Mutations in a minibinder against Aeromonas IraP

The target was the anti-adapter protein IraP from Aeromonas.

Target sequence: MRKADNKIIAVIEGMASAAQQQQNDAVLLLHALKAASAIVEGMRGEEARELEQLIDASISVTMRTLDHSVISRNELHEATLNIGVLLQNQQVRINDRDITHDHRQ

Starting binder sequence: MSEEKRELLAKLRERRALMDRIEEIFIRIIDVAAREAGESGSPEVEEPRERVRRTFARIDRTFDRRERFLEREIAA

Predicted structure:
């Protein structure tokens, strides 16, 4: 396994332990996302930079779930859906590169 | 009282939806790291993916129990 894989597994196992101990949901998500950001900062390439942006957006949404006065539930829902759209768009770009690379070679 | 619990339920549901996005981010990090190493499509990428999925399933069960609890309290 890669060093990054081991770090990810350690982070998510910590998340599972914290969730079982009924820690605050948003704090748990925020800690995991900050750890993910640190892992991705050590990676190179365009796809890693896109992941940094996705992680930053996810941190912003997570922080909003802590603030009762700033965002309506509908706006929060839309922001969460938009993270999903960005993830799907990145996946399509990754798939297109893989298909194009395999086909040309 | 019921209104307060409905608000908590709505927030929990939104955090569960966000959790699904976070799971995908962790899977994506594994896949991107494999691509950087020239190992895209390697069977060895499947082990860490499965571990992420399995661990998030455990987390999801915990959140599901919290959601079911709130639903029962609202119905009572």
């Amino acid at each position: 396994m890669r060093k990054a894989d081991n770090k990810i597994i350690a982070v998510i196992e910590g998340m599972a332990s914290a969730a079982q101990q009924q820690q605050n949901d948003a704090v748990l998500l925020l800690h995991a996302l900050k750890a993910a950001s640190a892992i991705v900062e050590g990676m190179r390439g365009e796809e890693a930079r896109e992941l940094e942006q996705l992680i930053d957006a996810s941190i912003s949404v997570t922080m909003r779930t802590l603030d009762h006065s700033v965002i309506s539930r509908n706006e929060l829902h839309e922001a969460t859906l938009n993270i999903g759209v960005l993830l799907q768009n990145q996946q399509v770009r990754i798939n297109d590169r893989d298909i194009t690379h395999d086909h040309r070679q | 009282m019921s209104e307060e619990k409905r608000e908590l339920l709505a927030k929990l549901r939104e955090r569960r939806a966000l959790m699904d996005r976070i799971e995908e981010i962790f899977i994506r990090i594994i896949d991107v790291a494999a691509r950087e190493a020239g190992e895209s499509g390697s069977p060895e990428v499947e082990e860490p993916r499965e571990r992420v999925r399995r661990t998030f399933a455990r987390i999801d069960r915990t959140f599901d129990r919290r959601e079911r609890f709130l639903e029962r309290e609202i119905a009572a």

All structures and binding outcomes here were predicted by computation, not measured.

Following Lys11His and Val32Ile, the complex showed impaired predicted binding. Binder residue 11 exchanged a hydrogen bond to target His68 for bonds to the backbone of target Ile71 and Arg73, while Ile32 kept valine's contacts with target Met43, Glu47 and Leu51. Binder Glu14 and Arg15 lost hydrogen bonds to target Thr80 and Thr65, which may have outweighed the gains.

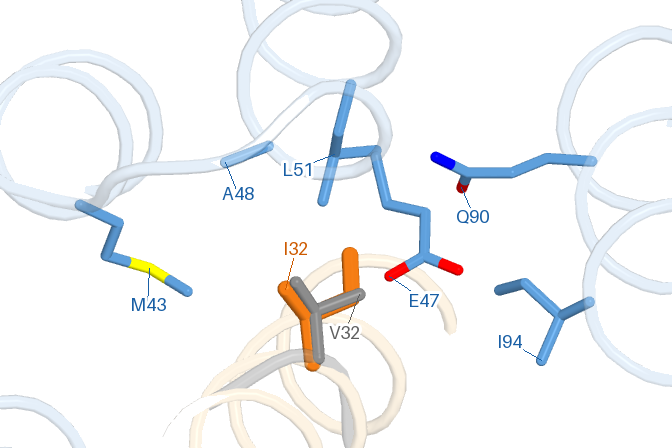
Val32Ile, with the old side chain gray, the new one orange, and target residues including Met43, Glu47 and Leu51 blue. These views use one predicted model apiece and draw its polar contacts as dashes; the text follows the consensus of the predictions, so the two can differ.

If I had to sum up the prediction for Ala17Val, Ile29Gln and Arg66Leu, it would be much worse. The mutant could not be placed reliably on the target. Binder Ile29 had sat among hydrophobic target residues, including Ile8, Val40 and Leu51, binder Arg66 had formed a salt bridge with target Asp25, and Ala17 had only grazed the target. Burying a polar amide and removing the bridge were both plausible costs.

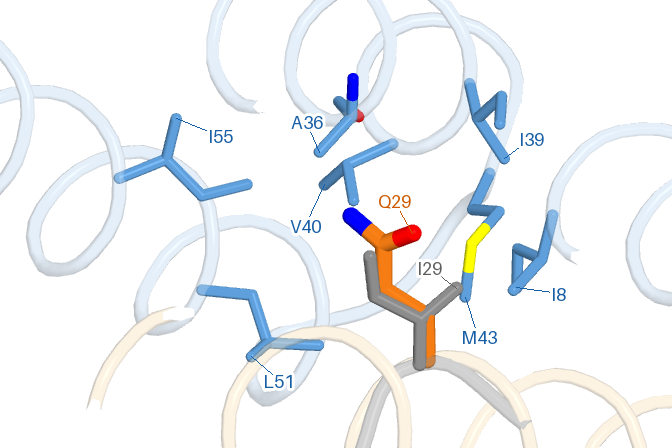
Ile29Gln laid onto the earlier pose, among target Ile8, Ala36, Val40, Met43 and Leu51.

When Ile22Met and Ile59Val were introduced, the modelled complex was far weaker. Binder Met22 reached beyond target Leu29 and Leu33 to Met15 and Ala32, while the shorter Val59, on the binder's second helix, kept target Ala16 but lost Met15. Hydrogen bonds from binder Lys11, Glu14 and Arg15 also disappeared, suggesting that repacking the middle disturbed the end of the interface.

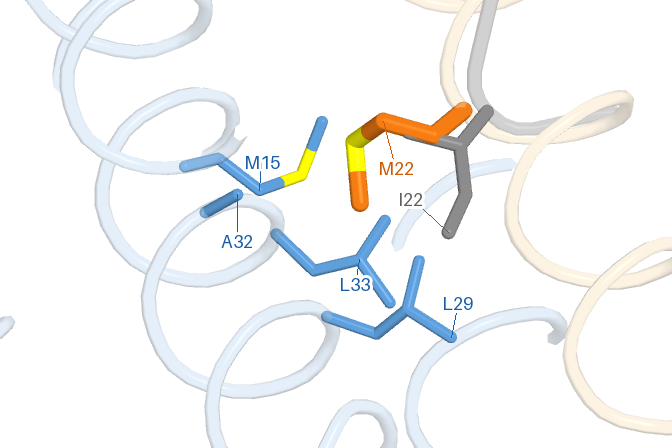
Ile22Met beside target Met15, Leu29, Ala32 and Leu33, with the old binder laid onto the new pose.

The way I see it, Val32Arg with Arg51Trp was a large loss for predicted binding. No dependable complex emerged. Binder Val32 had rested against target Met43, Glu47 and Leu51, and binder Arg51 against target Ile9. A long charged side chain at the first site or a bulky ring at the second may have been hard to accommodate.

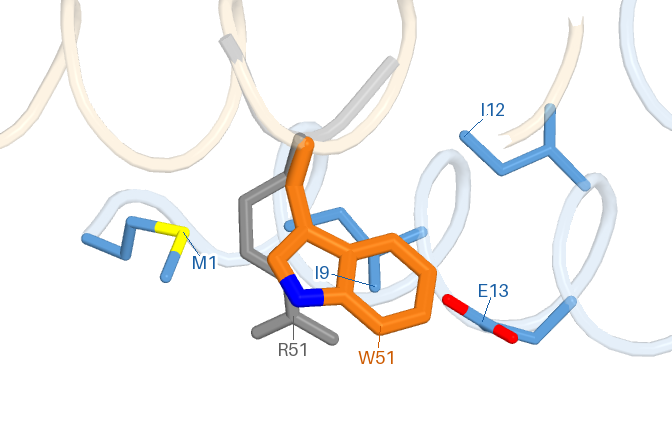
Arg51Trp laid onto the earlier pose, near target Met1, Ile9, Ile12 and Glu13.

Phe26Pro with Glu39Tyr was expected to weaken binding greatly. The binder's placement became uncertain. Its Phe26 had filled a hydrophobic patch including target Ile8, Val11, Ile12 and Ala36, and its loop residue Glu39 had paired with target Arg2. Proline removed the aromatic ring and probably distorted the first helix, while tyrosine could not supply the salt bridge.

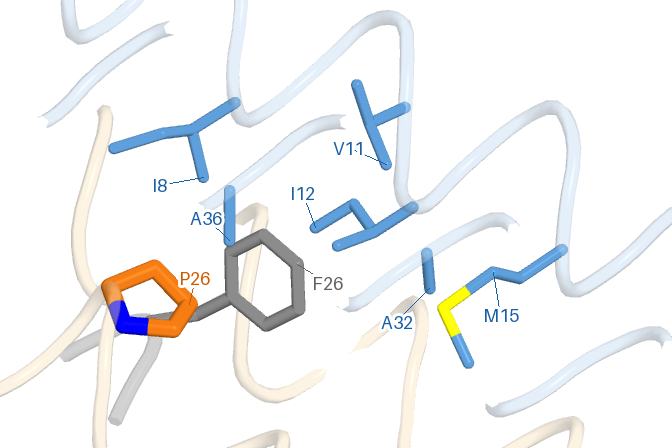
Phe26Pro laid onto the earlier pose, facing target Ile8, Val11, Ile12, Ala32 and Ala36.

Following Lys11His and Ala33Glu, the complex showed improved predicted binding, and this mutant replaced the starting design as the best design so far. The local contacts offered little explanation: binder residue 11 lost its bond to target His68, and Glu33 met target Arg2 but lay near the target's like-charged Asp5. New contacts from binder Arg58 and Thr62 to target Gln20 may have helped.

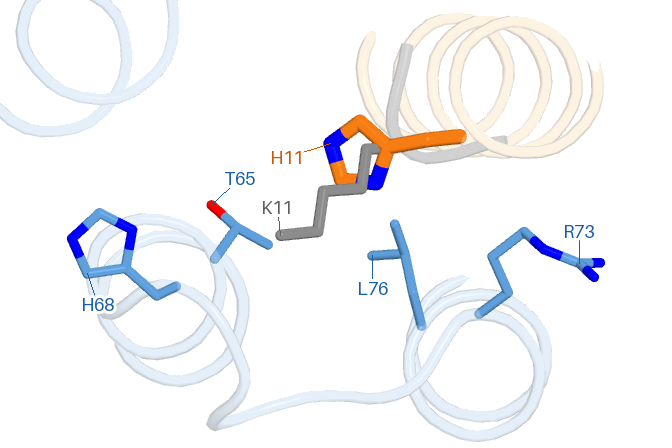
Lys11His near target Thr65, His68, Arg73 and Leu76.

In a word, the prediction for Glu14Thr with Arg58His was worse. The shorter binder Thr14 still touched target Leu76 but lost glutamate's packing and hydrogen bond with target His77. Binder His58 preserved the bond to target Gln20, although binder Thr62 lost contact there. Reduced reach at position 14 was a possible cause, but it was not tested alone.

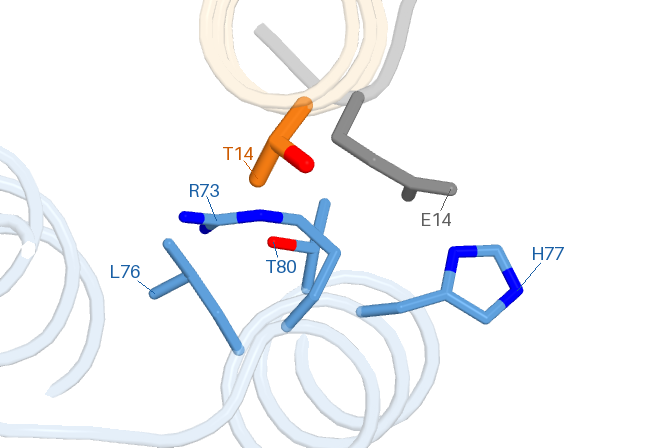
Glu14Thr beside target Arg73, Leu76, His77 and Thr80.

With Ala10Gly and Leu18Ala introduced, the computed complex was weaker. Binder residue 10 largely withdrew from target Arg73, and residue 18 no longer reached target Val61. Both mutations removed nonpolar surface, and glycine tends to destabilize helices, so either could have contributed.

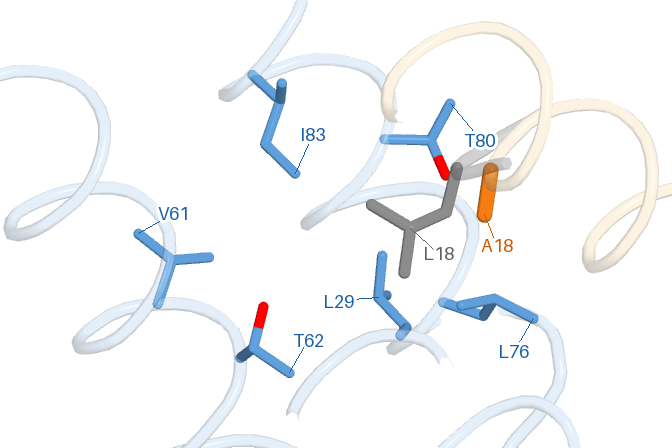
Leu18Ala among target Leu29, Val61, Leu76 and Thr80.

I read Ile29Ser with Thr62Asn as a heavy loss for predicted binding. The mutant had no credible docked arrangement. Binder Ile29 had contacted target Ile8, Val40 and Leu51, and binder Thr62 had contacted target Gln20. A polar residue at 29 had again accompanied a severe decline, suggesting that this site needed hydrophobic bulk.

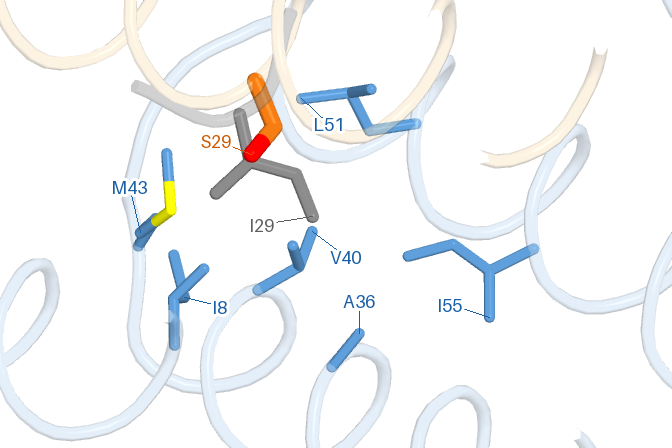
Ile29Ser laid onto the earlier pose, among target Ile8, Val40, Met43 and Leu51.

Leu18Val, Met19Ser and Val32Phe were expected to improve binding, and all were carried forward. Binder Val18 contacted target Leu29 as well as Val61, Ser19 mostly released target Leu29, and Phe32 lay against target Met43 and Glu47 without reaching Leu51. The binder also shifted, giving up contacts with target Arg73 and Leu76 for others with Arg64 and Thr65. The gain may have come from this reseating as a whole.

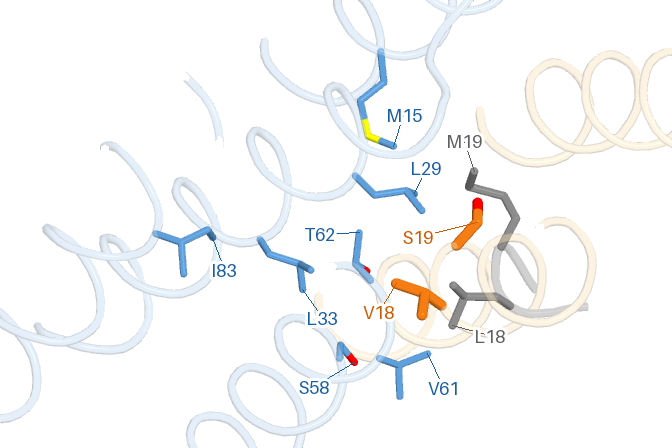
Leu18Val and Met19Ser near target Met15, Leu29, Ser58 and Val61.

After Glu33Lys and Val52Leu, the complex showed poorer predicted binding. Binder residue 33 made only glancing contact before and after, and Leu52 met target Ile12 just as valine had. The contacts did not explain the decline.

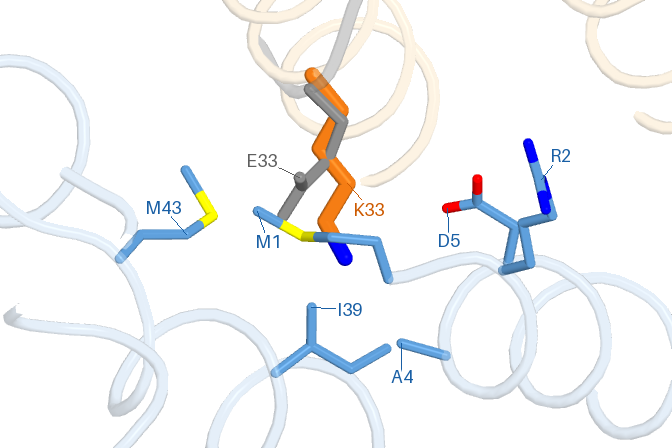
Glu33Lys near target Arg2, Ala4, Ile39 and Met43.

My one word for the predicted effect of Phe32His with Arg51Leu would be neutral, and the mutant was not kept. Binder His32 retained target Met43 and Glu47, and binder Leu51 retained target Ile9. Salt bridges from binder residue 51 to target Glu13 and from binder Arg35 to target Glu47 vanished, which suggested that they contributed little.

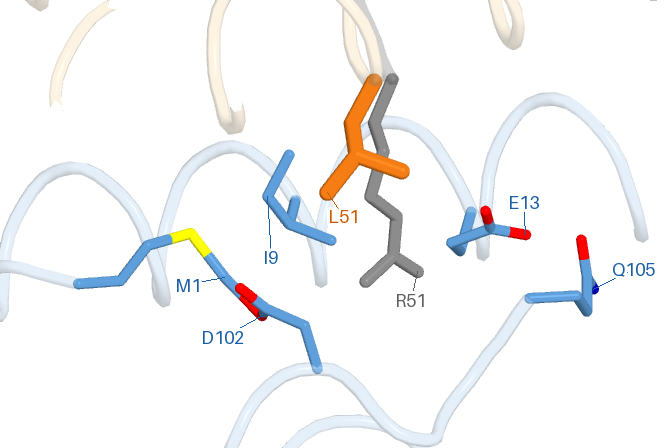
Arg51Leu beside target Met1, Ile9 and Glu13.

When Phe26Leu and Ile29Gln were introduced, the predicted complex was much weaker. Its geometry could not be trusted. Binder Phe26 had covered target Ile8, Ile12 and Ala36, and binder Ile29 had covered target Ile8, Ile39, Val40 and Met43. Shrinking one and making its neighbour polar probably undermined a continuous hydrophobic core.

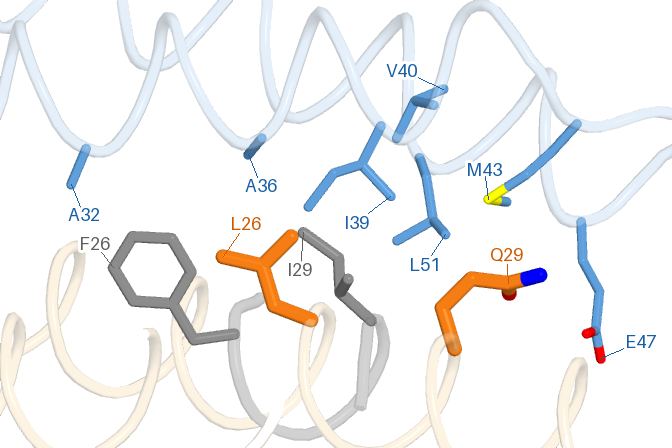
Ile29Gln and Phe26Leu laid onto the earlier pose, near target Ala36, Ile39, Val40 and Met43.

To my eye, Arg15Tyr with Phe63Arg was a loss for modelled binding. Binder Tyr15 kept arginine's packing partners but lost its salt bridge to target Asp25 and its hydrogen bonds to target Thr65. Binder Arg63 formed its own bridge to target Asp25, apparently without making up for the lost polar network.

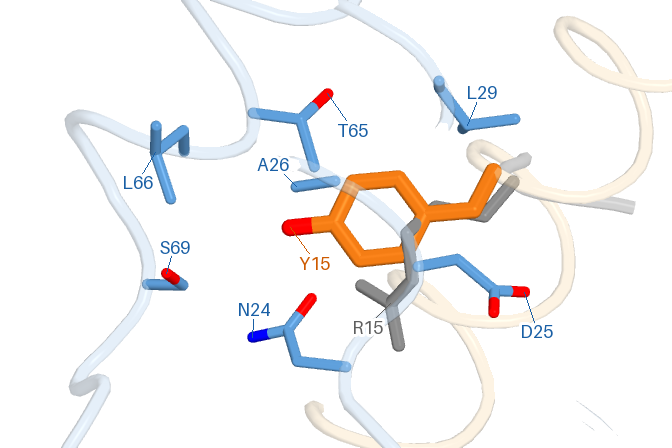
Arg15Tyr beside target Asp25, Ala26, Leu29 and Thr65, with the old binder laid onto the new pose.

Glu33Tyr with Val45Ala was expected to strengthen binding, and the mutant became the best design so far. Where glutamate had only brushed the surface, binder Tyr33 settled against target Ala4 and Met43, plausibly extending the hydrophobic interface. Binder Ala45 made no lasting target contact, so tyrosine seemed the likelier contributor, though it was not tried alone. Binder Phe26 also regained contact with target Val11.

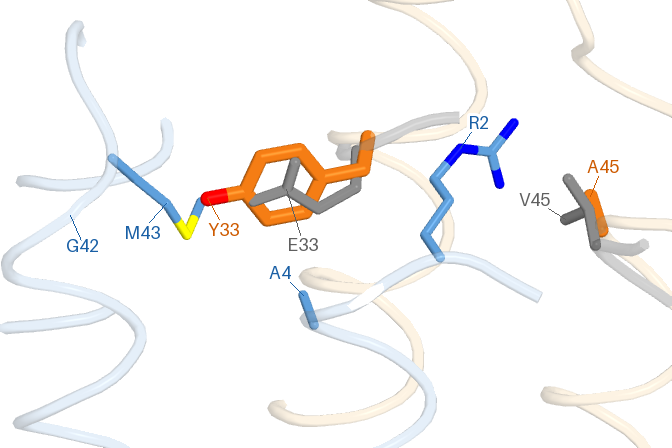
Glu33Tyr and Val45Ala with target Arg2, Ala4, Gly42 and Met43.

Following Leu8Val and Phe32Val, predicted binding was essentially unchanged, and neither mutation was retained. Binder Val8 still met target Asp67, and Val32 still met target Met43 and Glu47. Binder Tyr33 lost target Met43, while binder Arg35 recovered its bridge to target Glu47. A ring at position 32 appeared dispensable.

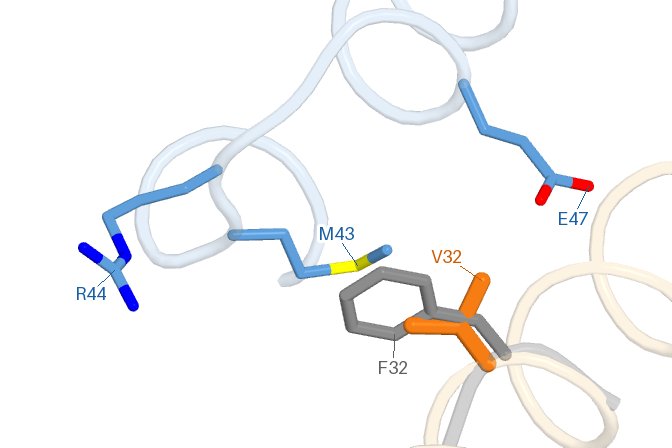
Phe32Val beside target Met43, Arg44 and Glu47.

Summed up in a word, the prediction for Glu24Arg with Ala34Tyr was worse. Binder residue 24 went from skimming target Leu54 to having no stable partner. Binder Tyr34 lay against target Arg2 and Asp5 and hydrogen-bonded to the latter, where alanine had scarcely reached Arg2. Although salt bridges appeared elsewhere, binder Arg21 lost target Leu54 and binder Thr55 lost target Glu13, so the added contacts at the edge may have come at the expense of the fit nearer the middle.

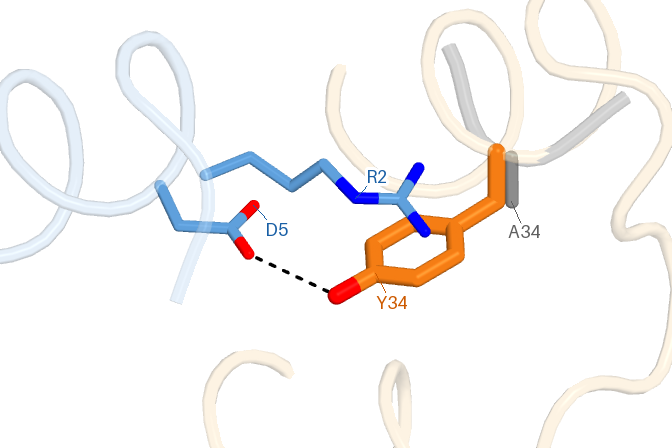
Ala34Tyr beside target Arg2 and Asp5.

When Phe32Val and Tyr33Ala were introduced, the modelled complex was far weaker. Binder Val32 kept the same partners, but Ala33 lost tyrosine's contacts with target Ala4 and Met43, and binder Leu8, Phe26 and Arg58 lost contacts too. Because Phe32Val had been tolerated alongside Leu8Val, the probable cause was removing the tyrosine, or losing both neighbouring rings at once.

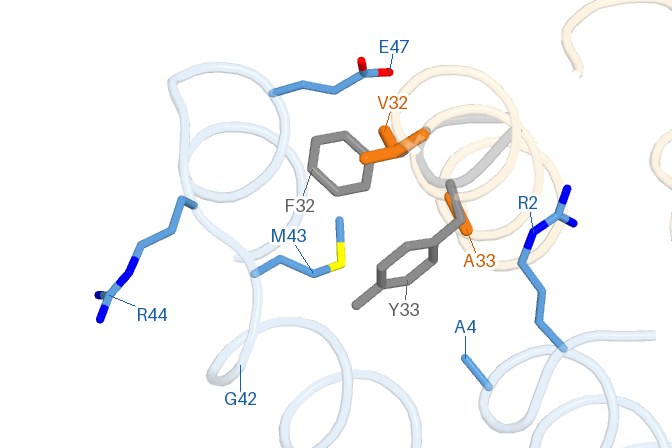
Phe32Val and Tyr33Ala near target Arg2, Ala4, Met43 and Glu47.

The best design overall was the mutant that added Glu33Tyr and Val45Ala. It differed from the start by Lys11His, Leu18Val, Met19Ser, Val32Phe, Ala33Tyr and Val45Ala, and was predicted to bind far better, with a confidently modelled interface.

Final binder sequence: MSEEKRELLAHLRERRAVSDRIEEIFIRIIDFYAREAGESGSPEAEEPRERVRRTFARIDRTFDRRERFLEREIAA

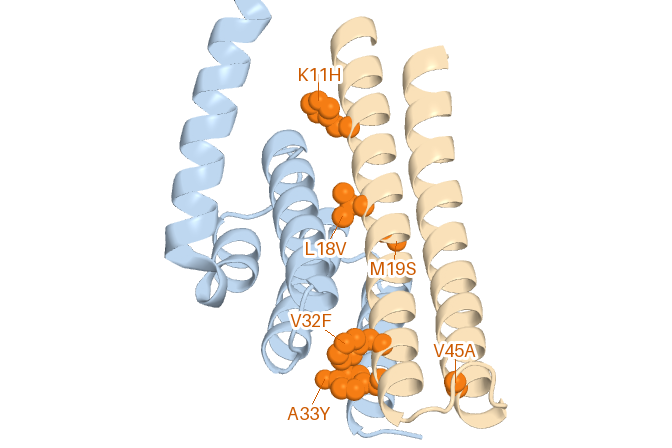
The whole final complex, with the target pale blue, the binder pale orange, and side chains that differ from the start as orange spheres.

The predictions favored a binder with a continuous hydrophobic face across two helices. On the first, Val18, Ile22, Ile25, Phe26 and Ile29 covered a target surface that included Ile8, Leu29, Leu33, Ala36, Val40 and Leu51. On the second, Val52, Phe56 and Ile59 covered target Ile12, Met15 and Ala16. At one end, the predictions favored tyrosine at binder position 33, against target Ala4 and Met43. At the other, they favored arginine at binder position 15, able to pair with target Asp25 and bond to the backbone of target Thr65. Binder position 32 was more forgiving, with phenylalanine, valine and histidine all appearing in mutants of comparable predicted binding to their parents.

The changes to avoid, by these predictions, were above all polar residues at binder position 29, along with proline at 26 and a return to alanine at 33. Alanine at 18, methionine at 22 with valine at 59, and arginine at 32 with tryptophan at 51 were also disfavored. Every mutant carried several mutations, so these preferences remained inferences, but the predictions generally favored keeping the hydrophobic core intact over adding salt bridges at its rim.